# Substitutions in a nanobody directed at a DUF721 domain-containing protein

The target is a DUF721 domain-containing protein from Comamonadaceae.

Target sequence: MNRRQTPFTLQQAADESPTLAGLMARARDADLRLKAVEDLIPAGMRAGIQAGPAEGSDWCLLVNGSAAAAKLRQLGPMLVTRLRARGWDVATIRIKVRGQPR

Starting nanobody, numbered sequentially along the chain: QVQLQESGGGLVQPGGSLRLSCIASGRTSSIYRMGWFRQVPGKERTFVSGINWDDGSTYYVNSVKGRFTISRDRAKNTVYLQMNSLKPEDTAVYYCAAKGLVGPYDYWGQGTQVTVSS

Predicted starting complex, target first:
């Protein structure tokens, strides 16, 4: 459903628009995943990481800069193990550099 | 609340097959995805396979692709895990699990033992 609305709050708008509710639910889910692993990520890196969408059993993290991406990829196996232990069905974590994914 | 009841575990020789079943009851309309996790003593529980309730899309970890098949029967509120070409490393307690759209799997069955041994 592609109805557009002017919400009083994001939650009220989501309740009245199934498409918006779905988008907000996916954003909340992504945030919960990041919260489940944030203590495994160095504190200095956390501000530059954005939880991306989950698609099936793949989860995406967006980061600023290829140096941060390389460090985060090294942590990947540990993040997957933590997520699965906490009840998530992550098979892989994909690390993308924000803006220009080359 | 969602309640899950597994069945179908047992002892099988390497190369053998088993079919696990899981019946969901209660507020099943809240289910977005169902799946299977497994746990070896002394290790953390880990994901095996999942299926989206609405469109039937399936997901597998690499170690079971081609050997395990997840399916569902929406009329019976049941998911199945067909496990073929079983190996000793597949030995574990298998848990059926369910999740809503947001958050981790948070409804769990009691587990069923699968033992693959000569």
């Amino acid at each position: 459903m592609n109805r557009r609305q002017t919400p009083f709050t994001l939650q009220q708008a989501a309740d009245e628009s199934p498409t918006l509710a779905g988008l907000m639910a996916r954003a909340r889910d992504a945030d919960l995943r990041l919260k489940a692993v944030e203590d495994l990520i160095p504190a200095g890196m956390r501000a530059g990481i954005q939880a991306g969408p989950a698609e099936g059993s793949d989860w995406c993290l967006l980061v600023n800069g290829s140096a941060a991406a390389a460090k985060l990829r090294q942590l990947g196996p540990m993040l997957v193990t933590r997520l699965r232990a906490r009840g998530w069905d992550v098979a892989t974590i994909r690390i993308k550099v924000r803006g220009q994914p080359r | 609340q969602v309640q899950l009841q597994e069945s179908g575990g047992g002892l099988v020789q390497p190369g053998g097959s088993l079919r696990l079943s899981c019946i969901a009851s209660g507020r099943t309309s809240s289910i977005y995805r169902m799946g299977w996790f497994r746990q070896v003593p002394g290790k953390e529980r880990t994901f095996v396979s999942g299926i989206n309730w609405d469109d039937g899309s399936t997901y597998y970890v690499n170690s079971v692709k081609g050997r395990f098949t997840i399916s569902r029967d929406r009329a019976k509120n049941t998911v199945y895990l067909q496990m073929n070409s079983l190996k000793p490393e597949d030995t574990a307690v298998y848990y059926c699990a369910a999740k809503g759209l947001v958050g981790p799997y948070d409804y769990w069955g009691q587990g069923t033992q699968v033992t693959v041994s000569s």

The structures and binding effects described here, however plausible, are computed predictions and have not been measured.

## The binder's CDR3 and Tyr59

In step 1, Gly103Leu is predicted to make the binder bind far worse than the starting design. Gly103 lies in CDR3, where its backbone hydrogen-bonds to Asp29 on a target helix. With leucine, no reliable arrangement of the complex emerges. Glycine probably allows a close approach or a backbone conformation that a bulky side chain prevents. The starting design remains the incumbent, the best design so far.

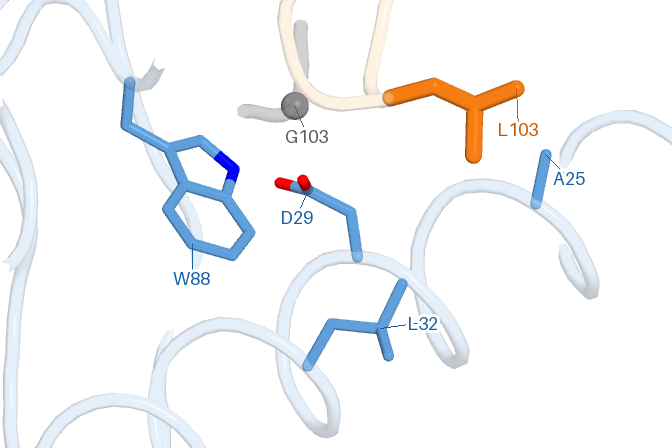
Gly103Leu beside target Ala25, Asp29, Leu32 and Trp88, with the old side chain in gray, the new in orange and target residues in blue. Throughout, dashed lines are the polar contacts of just the one model drawn; some don't hold up in repeat predictions, and the text doesn't count them.

For step 2, Tyr59Arg + Pro104Ala + Tyr105Ser, the prediction is greatly impaired binding. In the incumbent, Tyr59 of CDR2 rests against target Gly56 and Ser57, and Pro104 of CDR3 against target Gly87 and Trp88. Binder Tyr105 lies against target Gly87 and Asp89, with a backbone-to-backbone hydrogen bond to the former and a hydrogen bond to the latter. The variant has no dependable placement and is dropped, but the loss cannot be assigned to any one of the rings removed.

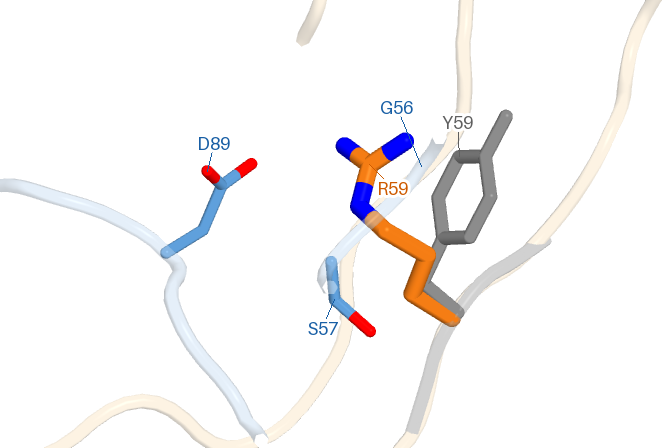
Tyr59Arg near target Gly56, Ser57 and Asp89, with the variant laid onto the incumbent's pose.

With Tyr59Arg + Leu101Phe + Tyr105Asn installed in step 3, the nanobody is expected to be a far inferior binder. Both tyrosines give way to nonaromatic polar residues, while CDR3 Leu101, which contacts Ala25 on the target helix, becomes larger. The modelled complex is too uncertain to show new contacts. Lost aromatic packing and crowding at the helix are both possible causes, and the incumbent stands.

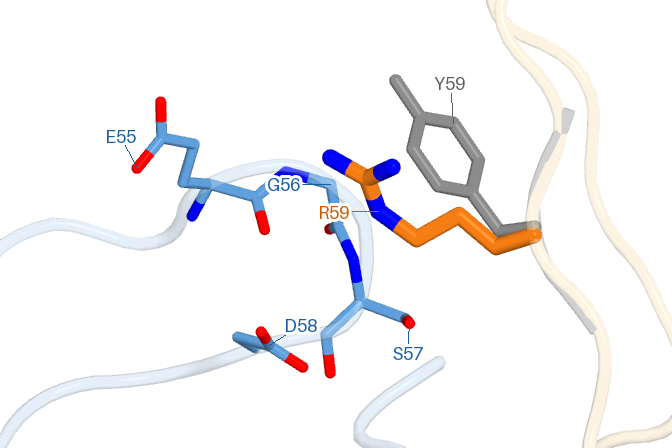
Tyr59Arg superimposed on the incumbent's pose, with target Glu55, Gly56, Ser57 and Asp58.

If Tyr59Glu + Val102Met + Pro104Glu is made, as in step 4, the binder is predicted to bind much worse. Val102 of CDR3 ordinarily sits against target Ala25, Arg28 and Asp29, but this variant finds no convincing position. Methionine may be too long for that site, and the glutamates bring charges that are costly to bury where uncharged rings met the target's loops. None of these substitutions is kept.

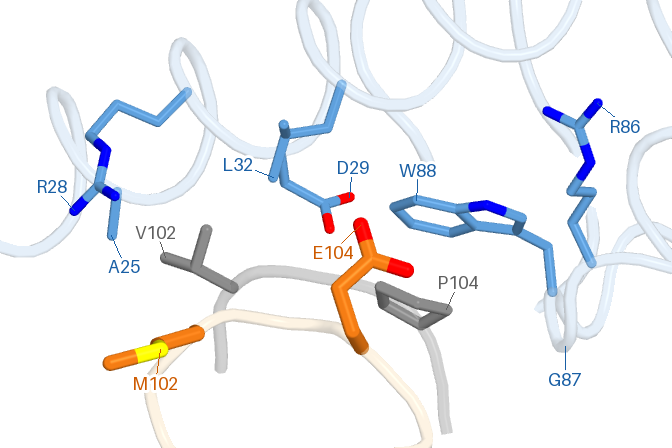
Val102Met and Pro104Glu laid onto the incumbent's pose, near target Ala25, Arg28, Asp29, Gly87 and Trp88.

The computed result of step 5, Pro104Gly, is severely impaired binding. The proline ring that met target Gly87 and Trp88 is gone, and the binding geometry becomes uncertain. Proline restricts the backbone whereas glycine frees it, so the substitution probably costs both a packing surface and some of the rigidity of CDR3. Proline is retained.

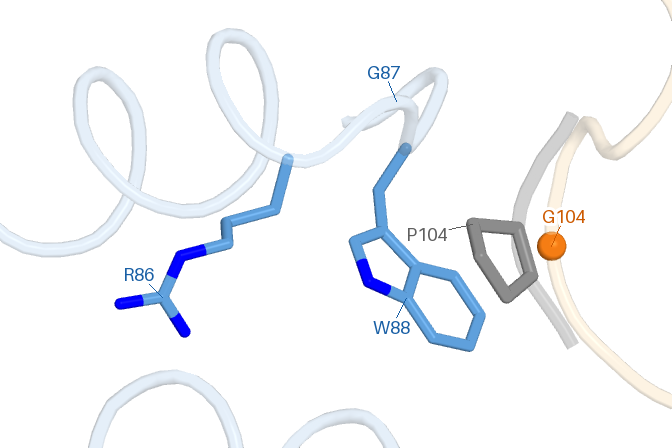
Pro104Gly overlaid on the incumbent's pose, beside target Arg86, Gly87 and Trp88.

## Charged positions in CDR1 and CDR2

With Arg33Asp in step 6, the nanobody is modelled as a much poorer binder. Arg33 of CDR1 forms a salt bridge with target Asp89 and a hydrogen bond to the backbone of target Gly56. The variant cannot be placed reliably and is discarded. Aspartate is shorter and oppositely charged, so it probably replaces attraction to Asp89 with repulsion.

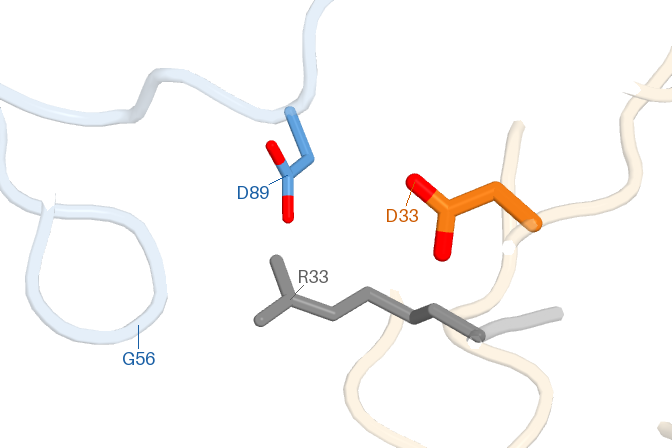
Arg33Asp with target Gly56 and Asp89.

In step 7, Asp55Ser is predicted to make the binder bind better. The substitution exchanges a negative charge in CDR2 for a small, neutral hydroxyl group. Neither residue holds a persistent contact with the target, so the contacts do not explain the gain. This variant becomes the incumbent, and Ser55 is carried forward.

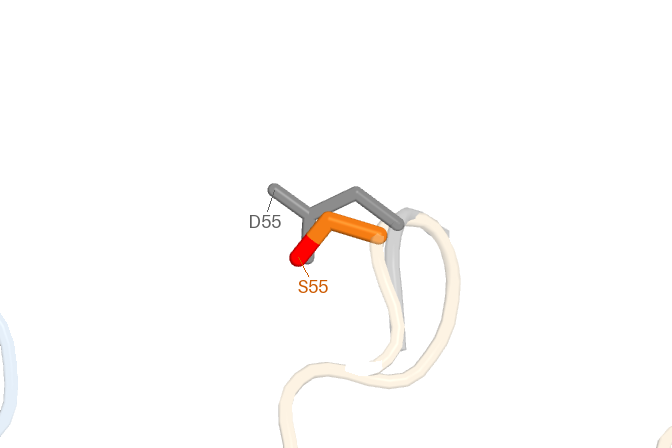
Asp55Ser in the binder, with no target residue close enough to be drawn.

## Contacts with the target helix and the Gly87 loop

For step 8, Tyr59Val + Pro104Glu + Tyr105Arg, the prediction is binding far weaker than that of the new incumbent. Valine shrinks the side chain facing target Gly56 and Ser57, while flexible, charged residues replace the rings along target Gly87 to Asp89. Arginine might in principle pair with Asp89, yet no credible complex supports such a pairing. The combination is set aside with its individual effects unresolved.

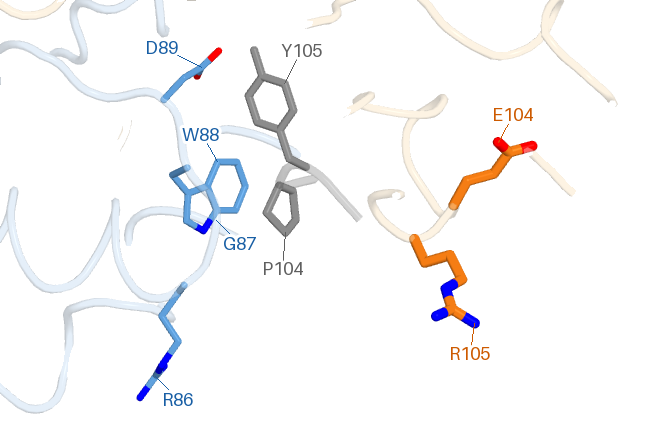
Tyr105Arg and Pro104Glu laid onto the incumbent's pose, with target Arg86, Gly87, Trp88 and Asp89.

With Gly103Arg installed in step 9, the nanobody is expected to prove far inferior as a binder. A positive charge might seem suited to target Asp29, but the incumbent reaches that residue through its backbone, and the arginine variant has no settled placement. Since leucine fares similarly, the likely difficulty is accommodating a large side chain of either chemistry. Glycine stays.

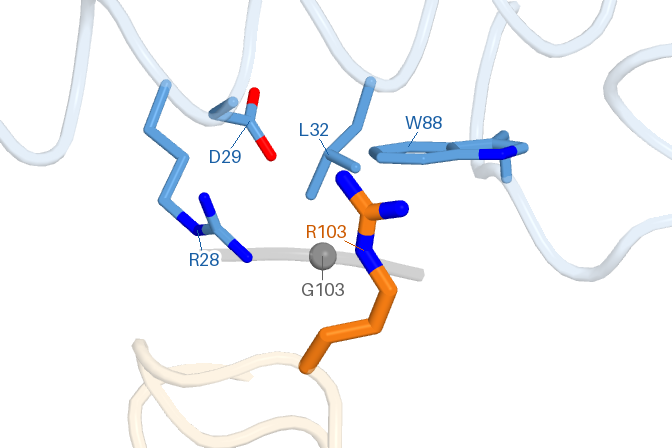
Gly103Arg superimposed on the incumbent's pose, among target Arg28, Asp29, Leu32 and Trp88.

If Val102Pro + Gly103Tyr + Tyr105Asn is made, as in step 10, predicted binding is again much worse. These substitutions alter the packing against the target helix, the residue bonded to target Asp29 and the ring beside target Asp89. No trustworthy geometry results. Bulk at position 103 is a reasonable suspect, although it is not isolated here, and the incumbent is unchanged.

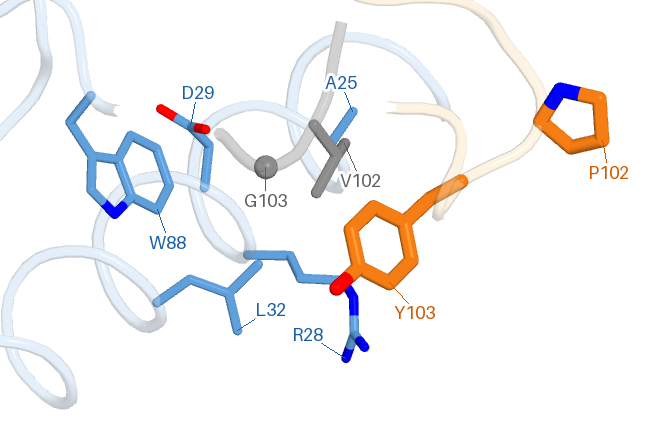
Gly103Tyr and Val102Pro overlaid on the incumbent's pose, with target Ala25, Arg28, Asp29, Leu32 and Trp88.

The computed result of step 11, Val102Leu, is greatly impaired binding. Leucine preserves the hydrophobicity of the valine that fits against target Ala25, Arg28 and Asp29, but is one carbon larger and branches farther from the backbone. Even this modest change leaves the complex poorly defined, which suggests that the helix surface selects for shape. Valine is retained.

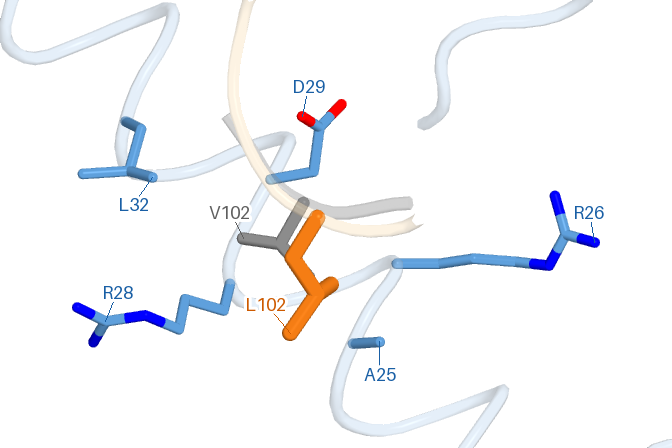
Val102Leu laid onto the incumbent's pose, near target Ala25, Arg26, Arg28, Asp29 and Leu32.

With Leu101Pro in step 12, the nanobody is predicted to be a much poorer binder. Leucine lies against target Ala25, whereas proline gives up that contact and only grazes target Asp29. In this background, the lost packing or the new constraint on the CDR3 backbone may account for the decline. The incumbent stands.

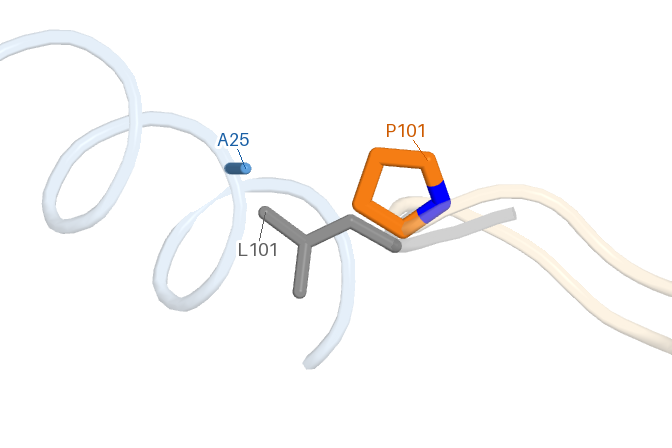
Leu101Pro beside target Ala25.

## Around target Gly56

In step 13, Tyr59Thr is expected to make the binder bind far worse. Threonine keeps a hydroxyl group but lacks the broad ring that covers target Gly56 and Ser57, and the variant's position on the target is uncertain. This step isolates position 59 and suggests that the reach and flat surface of tyrosine matter. Its loss may also have contributed in steps 2, 3, 4 and 8. Tyrosine is kept.

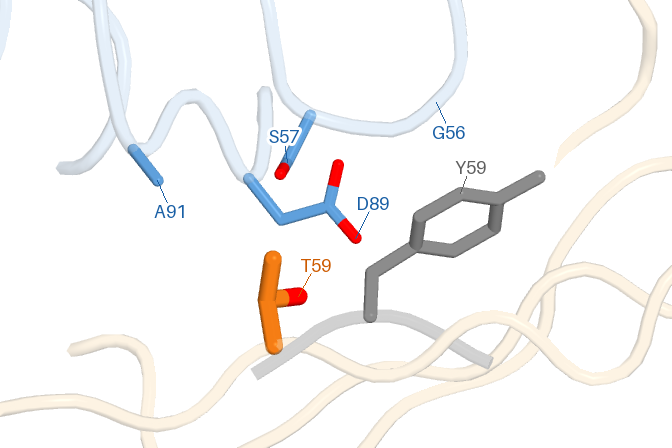
Tyr59Thr with target Gly56, Ser57, Asp89 and Ala91.

For step 14, Arg33Lys, the prediction is essentially unaltered binding. Lysine preserves both the salt bridge to target Asp89 and the hydrogen bond to the backbone of target Gly56, although binder Tyr105 loses its hydrogen bond to Asp89. Taken with Arg33Asp, this implies that position 33 needs a long, positively charged side chain, which either residue supplies. Without a gain, the incumbent keeps arginine.

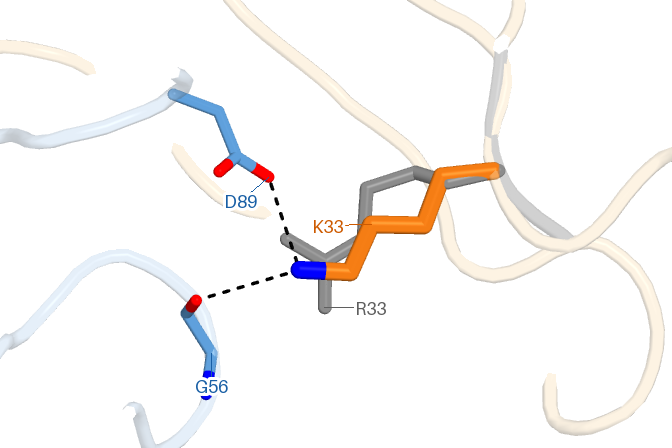
Arg33Lys with target Gly56 and Asp89.

## The CDR3 and CDR2 loops

With Pro104Gly installed in step 15, now alongside Ser55, the nanobody is modelled as a far inferior binder. As in step 5, removing the ring that meets target Gly87 and Trp88 leaves no reliable complex. The change in CDR2 does not appear to relieve the need for this proline, which remains in place.

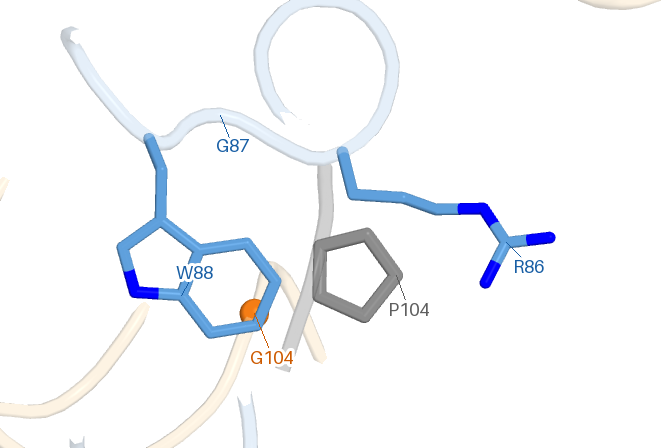
Pro104Gly beside target Arg86, Gly87 and Trp88.

If Leu101Glu + Gly103Tyr + Pro104Lys is made, as in step 16, the binder is predicted to bind much worse. Charged residues replace the nonpolar ones facing target Ala25, Gly87 and Trp88, and a large ring is added where the binder's backbone approaches target Asp29. The variant has no clear binding geometry and is dropped. This agrees with the sensitivity of positions 103 and 104, without showing which substitution dominates.

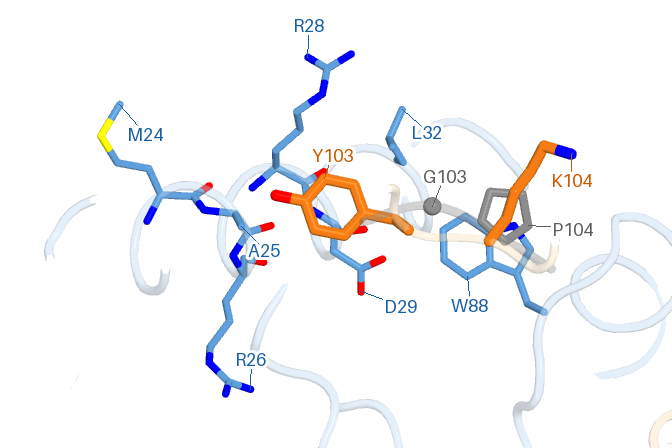
Gly103Tyr and Pro104Lys laid onto the incumbent's pose, with target residues including Ala25, Arg28, Asp29, Leu32 and Trp88.

The computed result of step 17, Asn52Asp + Ser57Asp + Leu101Pro, is improved binding. Binder positions 52 and 57, both in CDR2, make no lasting contact with the target before or after the change. Pro101 again trades the packing against target Ala25 for a marginal contact with target Asp29.

Because Leu101Pro alone is strongly unfavorable in the same background, the difference from step 12 lies with one or both aspartates. The contacts do not explain it, although longer-range electrostatics or altered loop conformations are possibilities. Whether proline helps here or is merely tolerated is unknown. All three substitutions pass into the new incumbent.

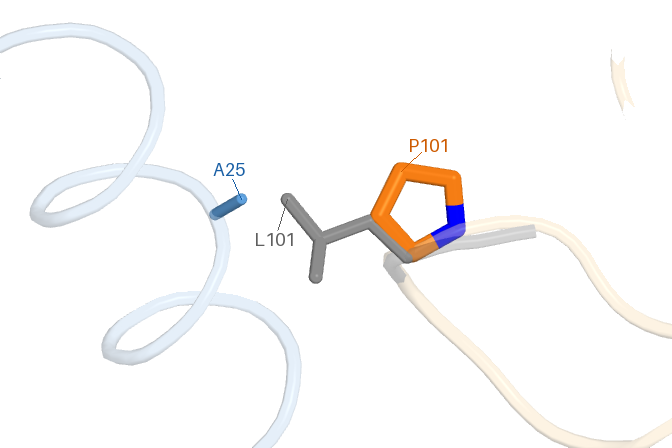
Leu101Pro, one of the substitutions of step 17, beside target Ala25.

With Tyr105Asn in step 18, the nanobody is expected to be a much poorer binder than this incumbent. Tyr105 hydrogen-bonds to target Gly87 through the backbone, and both lies against and hydrogen-bonds to target Asp89. Asparagine could in principle make hydrogen bonds too, yet the variant cannot be placed with confidence. Since step 14 loses the bond to Asp89 at little apparent cost, the aromatic ring is plausibly the more important feature. Tyrosine is retained.

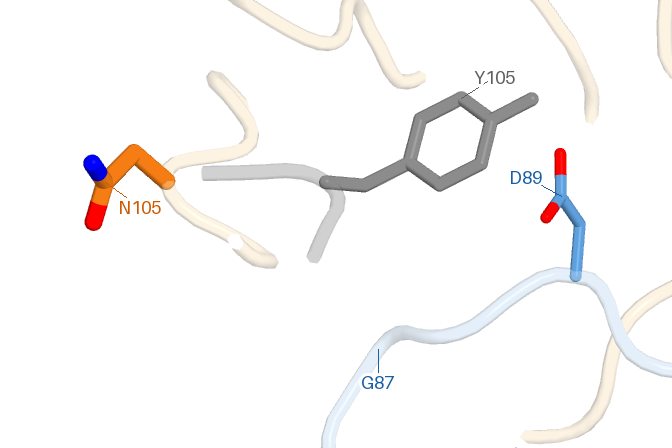
Tyr105Asn superimposed on the incumbent's pose, with target Gly87 and Asp89.

## The interface as a whole

The best design overall is that of step 17, which carries Asn52Asp + Asp55Ser + Ser57Asp + Leu101Pro. It is predicted to bind far better than the starting nanobody, and its interface is modelled with confidence.

Final sequence: QVQLQESGGGLVQPGGSLRLSCIASGRTSSIYRMGWFRQVPGKERTFVSGIDWDSGDTYYVNSVKGRFTISRDRAKNTVYLQMNSLKPEDTAVYYCAAKGPVGPYDYWGQGTQVTVSS

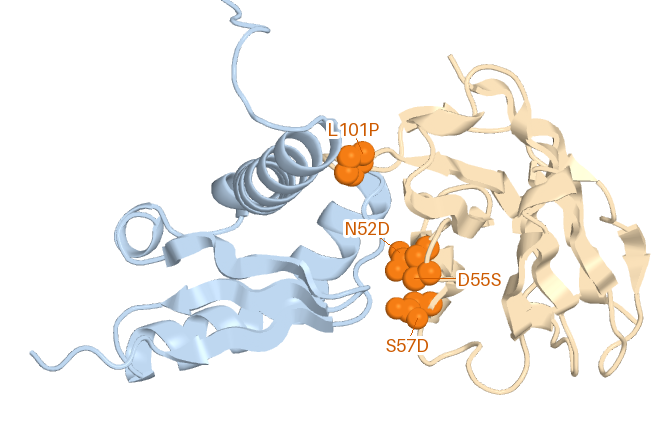
The whole final complex, with the target in pale blue, the binder in pale orange and the side chains that differ from the start as orange spheres.

The predictions favor a binder whose CDR3 closely fits both the target helix bearing Ala25, Arg28 and Asp29 and the target loop from Gly87 to Asp89. Against the helix, this means a compact valine at binder position 102 and a glycine at 103 whose backbone reaches Asp29. Against the loop, it means a rigid proline at 104 and an aromatic tyrosine at 105. Outside CDR3, they favor arginine or lysine at 33 to pair with target Asp89, and tyrosine at 59 to cover target Gly56 and Ser57. Binder framework residues Phe37, Glu44, Thr46, Phe47 and Trp108 add packing between target Arg84 and Asp89, although no step tests their importance.

The changes to avoid, on these predictions, are a negative charge at 33, a longer side chain at 102, bulk at 103, and loss of the rings at 59, 104 or 105. Proline at 101 is acceptable only in company with the new CDR2 aspartates. Both predicted gains involve CDR2 positions without stable target contacts, so the favored design preserves the central contacts and varies the polar and charged residues outside them.